# Side-chain changes in a minibinder against a TfoX N-terminal domain

The target is a TfoX N-terminal domain-containing protein from Acetobacteraceae.

Target sequence: MPVSRSFLELVLGMLAPLGPVPHRASFGGVALFHGERIFGIVTGDDRLFFRTDDATRPRFEAAGAEPFTYATRRQGGTRVVALSYSAPPETMFDDPDEFLEWARLGMAAAARAPATPKRKKKG

Starting binder: QSFFGFFSKRFRLRFQRMLEQIQRPYRRKLRRARRRGKSKAEIKAIKEEFEIKVNQAFDALFLYPDQ

This is the structural model for those sequences.
């Protein structure tokens, strides 16, 4: 299910007090940028995930935020990998100040993350 | 929890390939460290390196989608 235009516009509208938020659609999701860093991911079914790290993860966990996980091959090599993105409870959309607090935690985690190197040597 | 179901099939296949390239050396390094009795801090550092690489691979699909 693709990202809803109306949901993306809602998210961007709620982020507006933090200043401009560049965003890029790719592969059916939308990445939200703080500078050159991705601090959030918008997916289908009206889901929004903010970047986390060790400094912010306890705050997300205490609120019951849902981590972004990926499961690979179940038998013989089944692995569950958690990405450093988490979705706060949907009640954040009911409180603009709370929403911005979550977004700022995501921006701070994104700023602390190591830079993502560009892949080279496409022959 | 099928968050990857919202992304294209091309995304899922590319990310799965990248993840396999990261997971195999990580599992080998972790097994070796445990066999050699490495400290909790050393094991944690290996897991942190893996977490960094996985997130960089995910982010790269949005930062550099043509690669």
């Amino acid at each position: 299910m693709p990202v809803s235009r109306s949901f993306l516009e809602l998210v961007l509208g709620m982020l507006a007090p933090l200043g401009p938020v560049p965003h890029r659609a790719s592969f059916g999701g939308v990445a939200l940028f703080h500078g050159e860093r991705i601090f959030g991911i918008v997916t289908g079914d009206d889901r929004l995930f903010f970047r986390t790290d060790d400094a912010t993860r306890p705050r997300f966990e205490a609120a019951g935020a849902e981590p972004f996980t990926y499961a690979t091959r179940r038998q013989g090599g089944t692995r569950v990998v958690a990405l450093s993105y988490s979705a706060p409870p949907e009640t954040m959309f009911d409180d603009p100040d709370e929403f911005l607090e979550w977004a700022r935690l995501g921006m701070a985690a994104a700023a602390r993350a190591p830079a993502t190197p560009k892949r080279k040597k496409k022959g | 929890q099928s968050f990857f179901g919202f992304f294209s099939k091309r995304f899922r296949l590319r990310f799965q390939r990248m993840l396999e390239q990261i997971q195999r050396p990580y599992r080998r390094k972790l097994r070796r460290a445990r066999r050699r009795g490495k400290s909790k801090a050393e094991i944690k550092a290996i897991k942190e390196e893996f977490e960094i690489k996985v997130n960089q691979a995910f982010d790269a699909l949005f930062l550099y989608p043509d690669q």

All structures and shifts in binding described here are computational predictions, untested by experiment.

## Binder helices 1 and 2

The first mutant carries Arg27Asp, at a binder position where arginine lies near the like-charged target Arg79. Against the starting design, the first reference, its predicted binding is judged about equivalent. Asp27 forms salt bridges with target Arg74 and Arg79, perhaps too exposed to water to add much. The change is not kept.

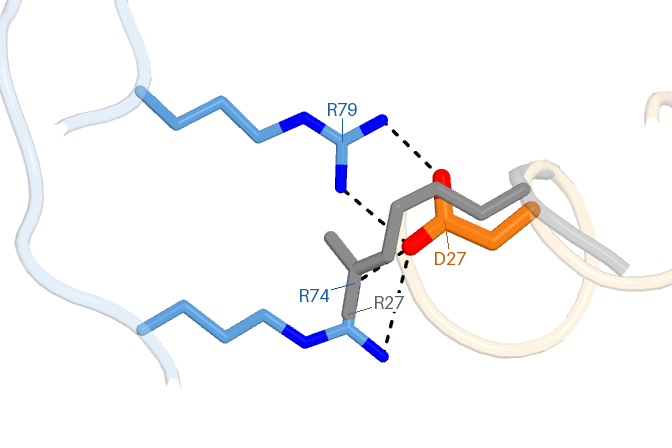
Arg27Asp beside target Arg74 and Arg79, with the old side chain gray, the new one orange and target residues blue. Dashes in these pictures mark polar contacts in a single prediction; the discussion ignores those that don't recur across predictions.

Phe3His alters a helix 1 ring that rests on target Arg47, Phe49, Glu66 and Phe68. Compared with the reference, this binder shows a predicted gain in affinity. Histidine leaves Arg47 but keeps the other contacts, and adds hydrogen bonds to Glu66 and to both the side chain and backbone of Thr69. A polar residue probably suits this strand edge, where backbone groups are available for pairing. The mutant becomes the reference.

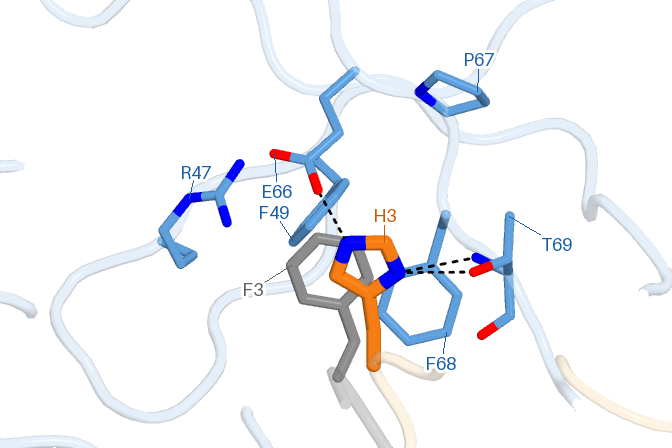
Phe3His with target Arg47, Phe49, Glu66, Phe68 and Thr69.

Arg10Trp replaces a helix 2 residue lying against target Phe27. It appears inconsequential for modelled binding. Tryptophan meets the same ring and finds no further partner, so its extra surface may go unused. Arg10 stays.

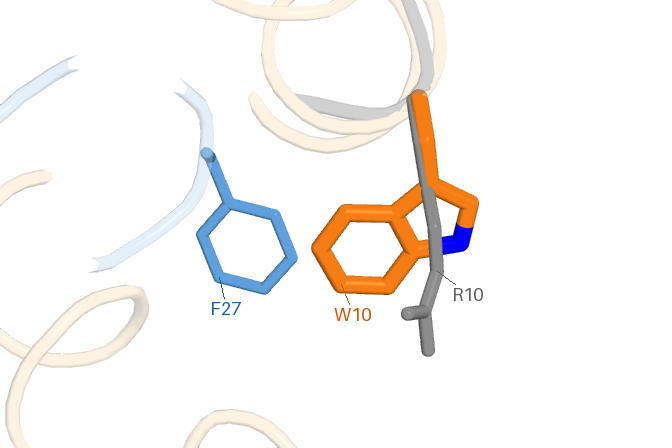
Arg10Trp beside target Phe27.

## Binder helix 3 and its surroundings

Leu63Glu changes a residue that contacts target Phe33, Ile38 and Thr116 and makes a backbone hydrogen bond with Arg24. With it, the binder is expected to bind far less tightly. Glutamate still touches Ile38 and hydrogen-bonds to Thr116, but loses Phe33 and Arg24. A charge is probably costly in this largely nonpolar patch, and Leu63 is retained.

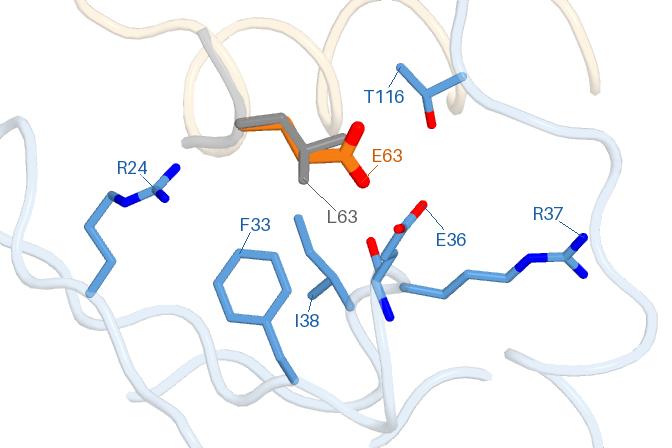
Leu63Glu with target Arg24, Phe33, Ile38 and Thr116.

The neighbouring Phe62 touches target Ser26, Gly29, Ala31 and Ile41, and also bonds to Arg24 through the backbone. Weighed against the reference, Phe62Ile is predicted to bind better. Isoleucine keeps the Arg24 bond and sits against Phe27, Ala31 and Ile38, while binder Phe7 gains contact with target Phe27. The smaller, branched side chain may let the surrounding groups fit together more closely. This mutant is the new reference.

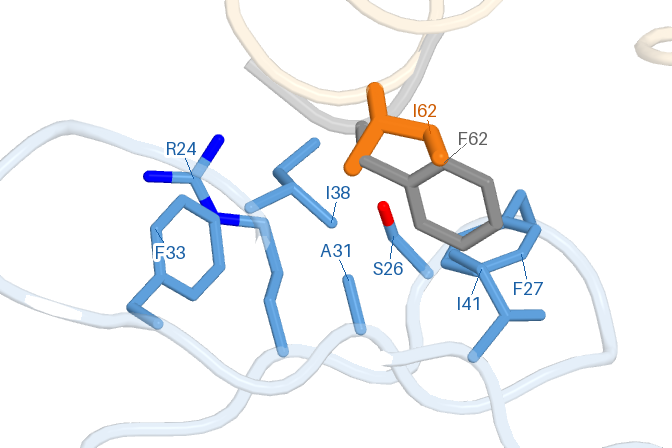
Phe62Ile with target Arg24, Ser26, Phe27, Ala31, Ile38 and Ile41.

Phe58Tyr adds a hydroxyl to a ring nestled among target Ile41, Phe68, Leu83 and Tyr85. The mutant shows a large loss of computed affinity. Tyrosine keeps the same neighbours but makes no hydrogen bond to the target, and binder Phe7, Phe50 and Ile62 each lose a contact. The pocket likely has neither room nor a partner for the hydroxyl, so Phe58 stays.

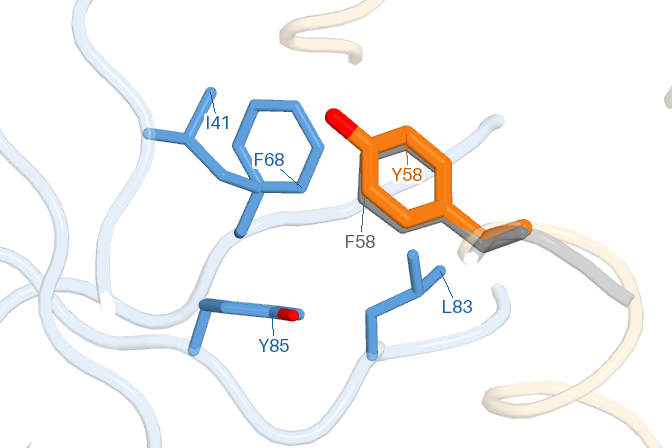
Phe58Tyr among target Ile41, Phe68, Leu83 and Tyr85.

The next mutant is Gln23Met + Glu48Lys + Asn55Asp. In the reference, Gln23 only grazes target Val81, Glu48 faces the like-charged Asp54, and Asn55 touches Leu83 and hydrogen-bonds to Ser84. The combination appears beneficial to predicted binding. Met23 lies along target Arg79, Lys48 pairs with Asp54, and Asp55 adds a salt bridge to Arg51 while keeping the Ser84 bonds. Better charge matching is a plausible cause, although no single change can be credited. All three enter the reference.

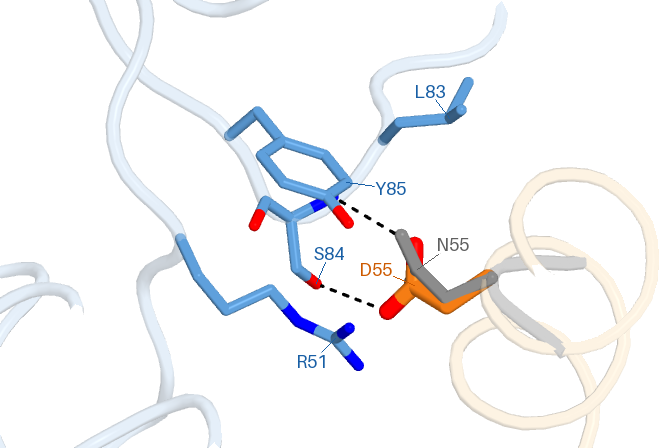
Asn55Asp with target Arg51, Leu83, Ser84 and Tyr85.

## Around the target's Phe27 loop

Phe6Thr + Ser8Trp + Leu19Ile alters residues that respectively touch target Gly44 and Asp45, share a backbone hydrogen bond with Phe27, and lean on Tyr70. This binder is expected to bind much less tightly. Thr6 and Ile19 make no lasting contact, and Trp8 lies on Phe27 and Gly28 without the backbone bond. Any of these losses could contribute, and the set is discarded.

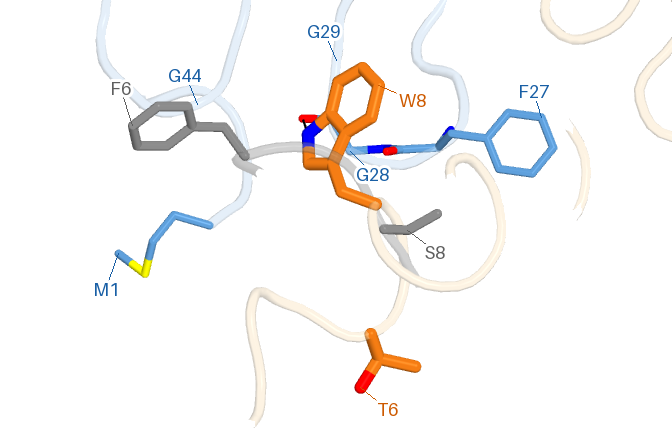
Phe6Thr and Ser8Trp near target Phe27, Gly28, Gly29 and Gly44, with the old binder laid onto the new pose.

Ile62Phe restores the original residue where isoleucine contacts target Phe27, Ala31 and Ile38. Its predicted binding is judged worse than the reference's. The ring returns to Ser26, Gly29, Ala31 and Ile41, and binder Phe7 and Val54 lose their contacts with target Phe27 and Leu83. This mirrors the earlier exchange and supports a better fit for isoleucine, which remains.

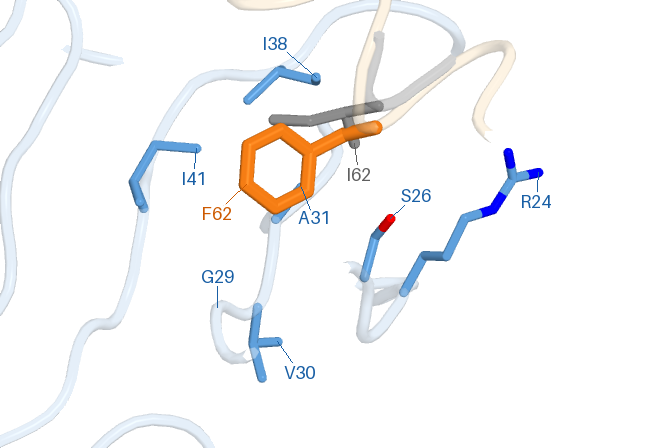
Ile62Phe with target Arg24, Ser26, Gly29, Ala31, Ile38 and Ile41.

## The target's strands and nearby loops

In His3Ile + Asp55Trp + Leu63Tyr, the replaced residues are the histidine bonded to target Glu66 and Thr69, the aspartate bonded to Arg51 and Ser84, and the leucine on Phe33, Ile38 and Thr116. The mutant shows a large predicted loss of affinity. Ile3 touches only Phe68, and Tyr63 only Phe33. Trp55 rests on Leu83 and Ser84 and bonds to the Ala82 backbone, but gives up the aspartate's polar links. The damage may be spread over all three sites, and none of the changes is kept.

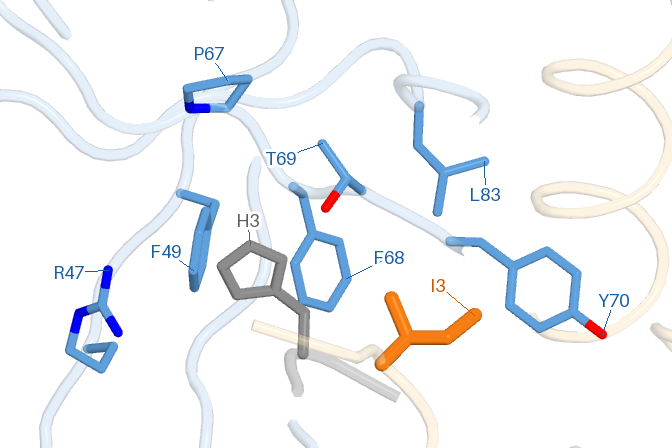
His3Ile with target Arg47, Phe49, Phe68 and Thr69.

His3Asn changes only the histidine that touches target Phe49 and Phe68 and bonds to Glu66 and Thr69. It appears to make little difference to modelled binding. Asparagine keeps both aromatic neighbours and bonds to the Thr69 backbone, but not to Glu66. This suggests that neither a ring nor the Glu66 bond is essential. His3 stays.

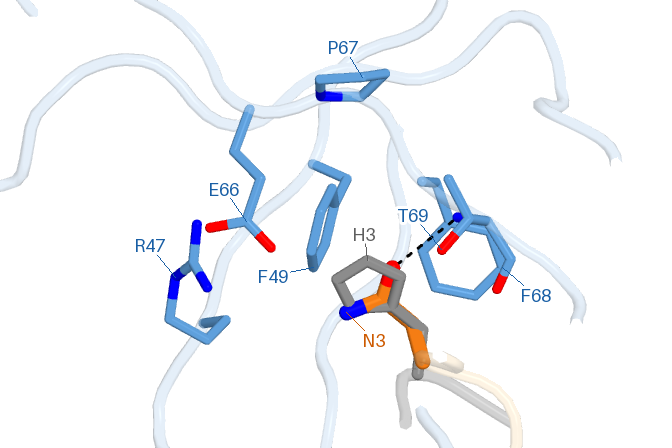
His3Asn with target Phe49, Glu66, Phe68 and Thr69.

Ser8Tyr + Asp55Lys + Ala60Leu replaces the serine bonded to target Phe27, the aspartate linked to Arg51 and Ser84, and an alanine that just reaches Thr116 and Arg119. The binder is expected to bind far less tightly. Tyr8 keeps the backbone bond and Leu60 meets Thr116 and Pro117, but Lys55 loses the polar links and approaches the like-charged Arg57. The charge reversal is a likely contributor, though it is not tested alone. The reference stands.

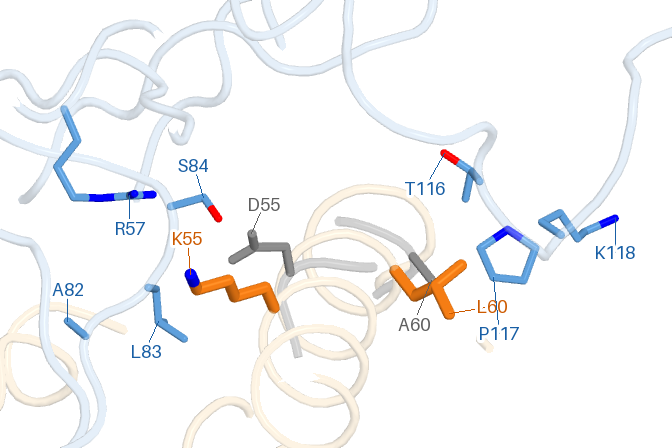
Asp55Lys and Ala60Leu with target Arg57, Leu83, Ser84, Thr116 and Pro117.

Phe58Val shortens the side chain that sits among target Ile41, Phe68, Leu83 and Tyr85. Against the reference, its predicted binding is judged worse. Valine reaches only Leu83 and presumably leaves the pocket underfilled. Taken with the tyrosine mutant, this points to a need for a large, wholly nonpolar group, and Phe58 is retained.

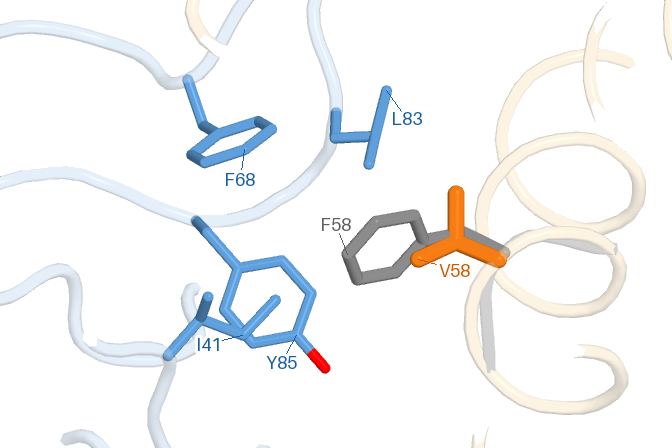
Phe58Val among target Ile41, Phe68, Leu83 and Tyr85.

His3Thr + Phe58Pro + Gln67Asn alters the same pocket residue, the histidine bonded to target Glu66 and Thr69, and a terminal glutamine bonded to the Arg119 backbone. This binder shows a large loss of computed affinity. Thr3 still bonds to Thr69, Asn67 touches Arg119 without a hydrogen bond, and Pro58 reaches only Leu83. Proline could both vacate the pocket and disturb helix 3, but its share is not isolated. The set is dropped.

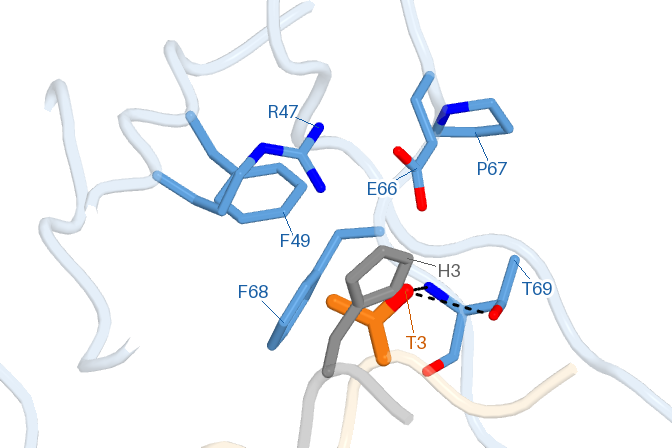
His3Thr with target Phe49, Glu66, Phe68 and Thr69.

## The binder's first loop and helix 2

Ser8Val + Gln16Ile + Arg27Asp changes the serine bonded to target Phe27, a glutamine that brushes Tyr70, and the arginine near Arg79. The combination appears detrimental to predicted binding. Val8 keeps the backbone bond and touches Phe27, Ile16 rests on Tyr70, and Asp27 again pairs with Arg74 and Arg79. Elsewhere, binder Phe7, Phe58 and Ile62 each lose a contact. Arg27Asp was neutral on the starting design, which casts suspicion on the other two changes. None is adopted.

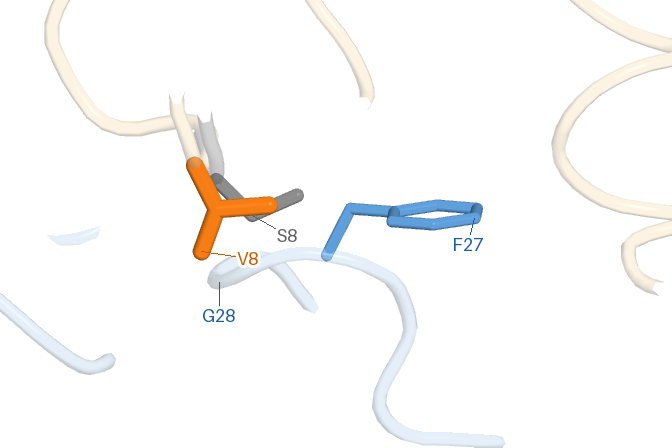
Ser8Val beside target Phe27 and Gly28.

Ser8Met alone replaces the serine whose backbone pairs with target Phe27. With it, the binder is expected to bind less tightly. Methionine keeps that bond and touches the Phe27 residue, but binder Phe7 loses target Gly29 and Thr43. Every mutant with a larger residue at position 8 is predicted to bind worse, so bulk here may unsettle the loop. Ser8 stays.

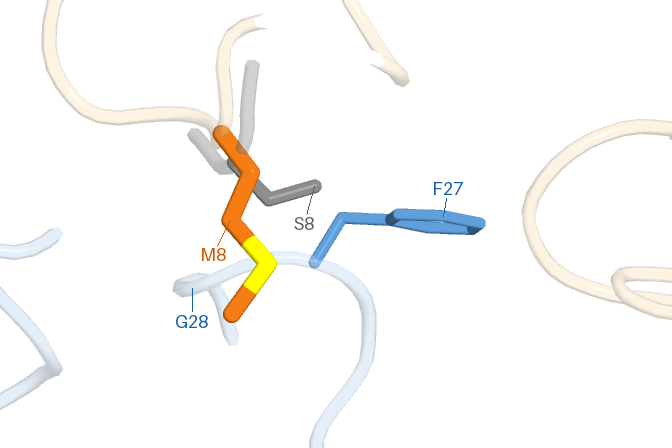
Ser8Met beside target Phe27 and Gly28.

Met18Asp changes a helix 2 residue lying against target Arg119. Compared with the reference, its predicted binding is judged about equivalent. Aspartate forms a salt bridge with Arg119, which may merely compensate for the lost packing. The change is not kept.

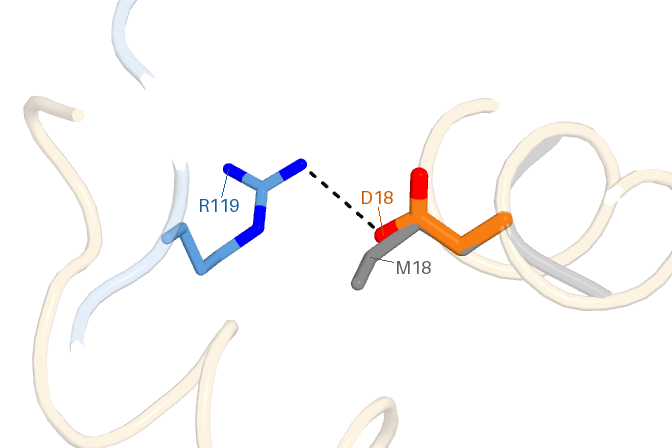
Met18Asp beside target Arg119.

## The interface as a whole

The best design carries Phe3His + Gln23Met + Glu48Lys + Asn55Asp + Phe62Ile. It is predicted to bind far better than the starting binder, with a confidently modelled interface.

Final binder: QSHFGFFSKRFRLRFQRMLEQIMRPYRRKLRRARRRGKSKAEIKAIKKEFEIKVDQAFDALILYPDQ

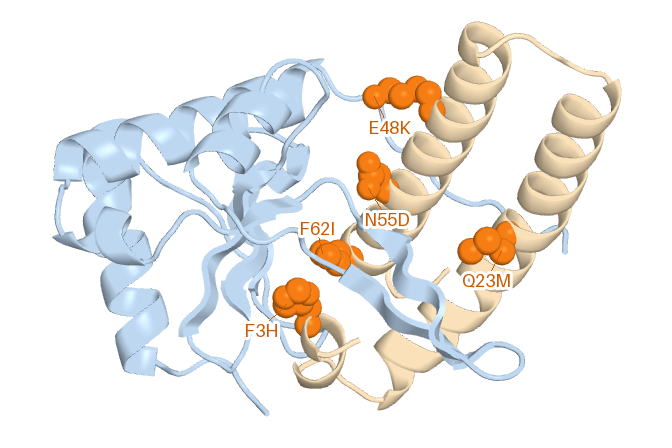
The final complex, with the target pale blue, the binder pale orange and side chains that differ from the start as orange spheres.

The predictions favor a nonpolar core on binder helix 3. Phenylalanine at 58 fills the pocket formed by target Ile41, Phe68, Leu83 and Tyr85, isoleucine at 62 fits beside Phe27, Ala31 and Ile38, and leucine at 63 covers Phe33 and Ile38. Binder Phe4, Phe6, Phe7, Phe11 and Phe15 extend the packing, though none is tested alone.

Around this core, the predictions favor histidine or asparagine at binder position 3, bonded to the target Thr69 backbone, and a small serine at 8. Asp55 opposite target Arg51, Lys48 opposite Asp54, and Met23 along Arg79 are supported only as a group. The changes to avoid are a hydroxyl or a short side chain at 58, a return to phenylalanine at 62, a negative charge at 63, bulk at 8 and probably a positive charge at 55. New salt bridges from binder positions 18 and 27 bring no predicted gain.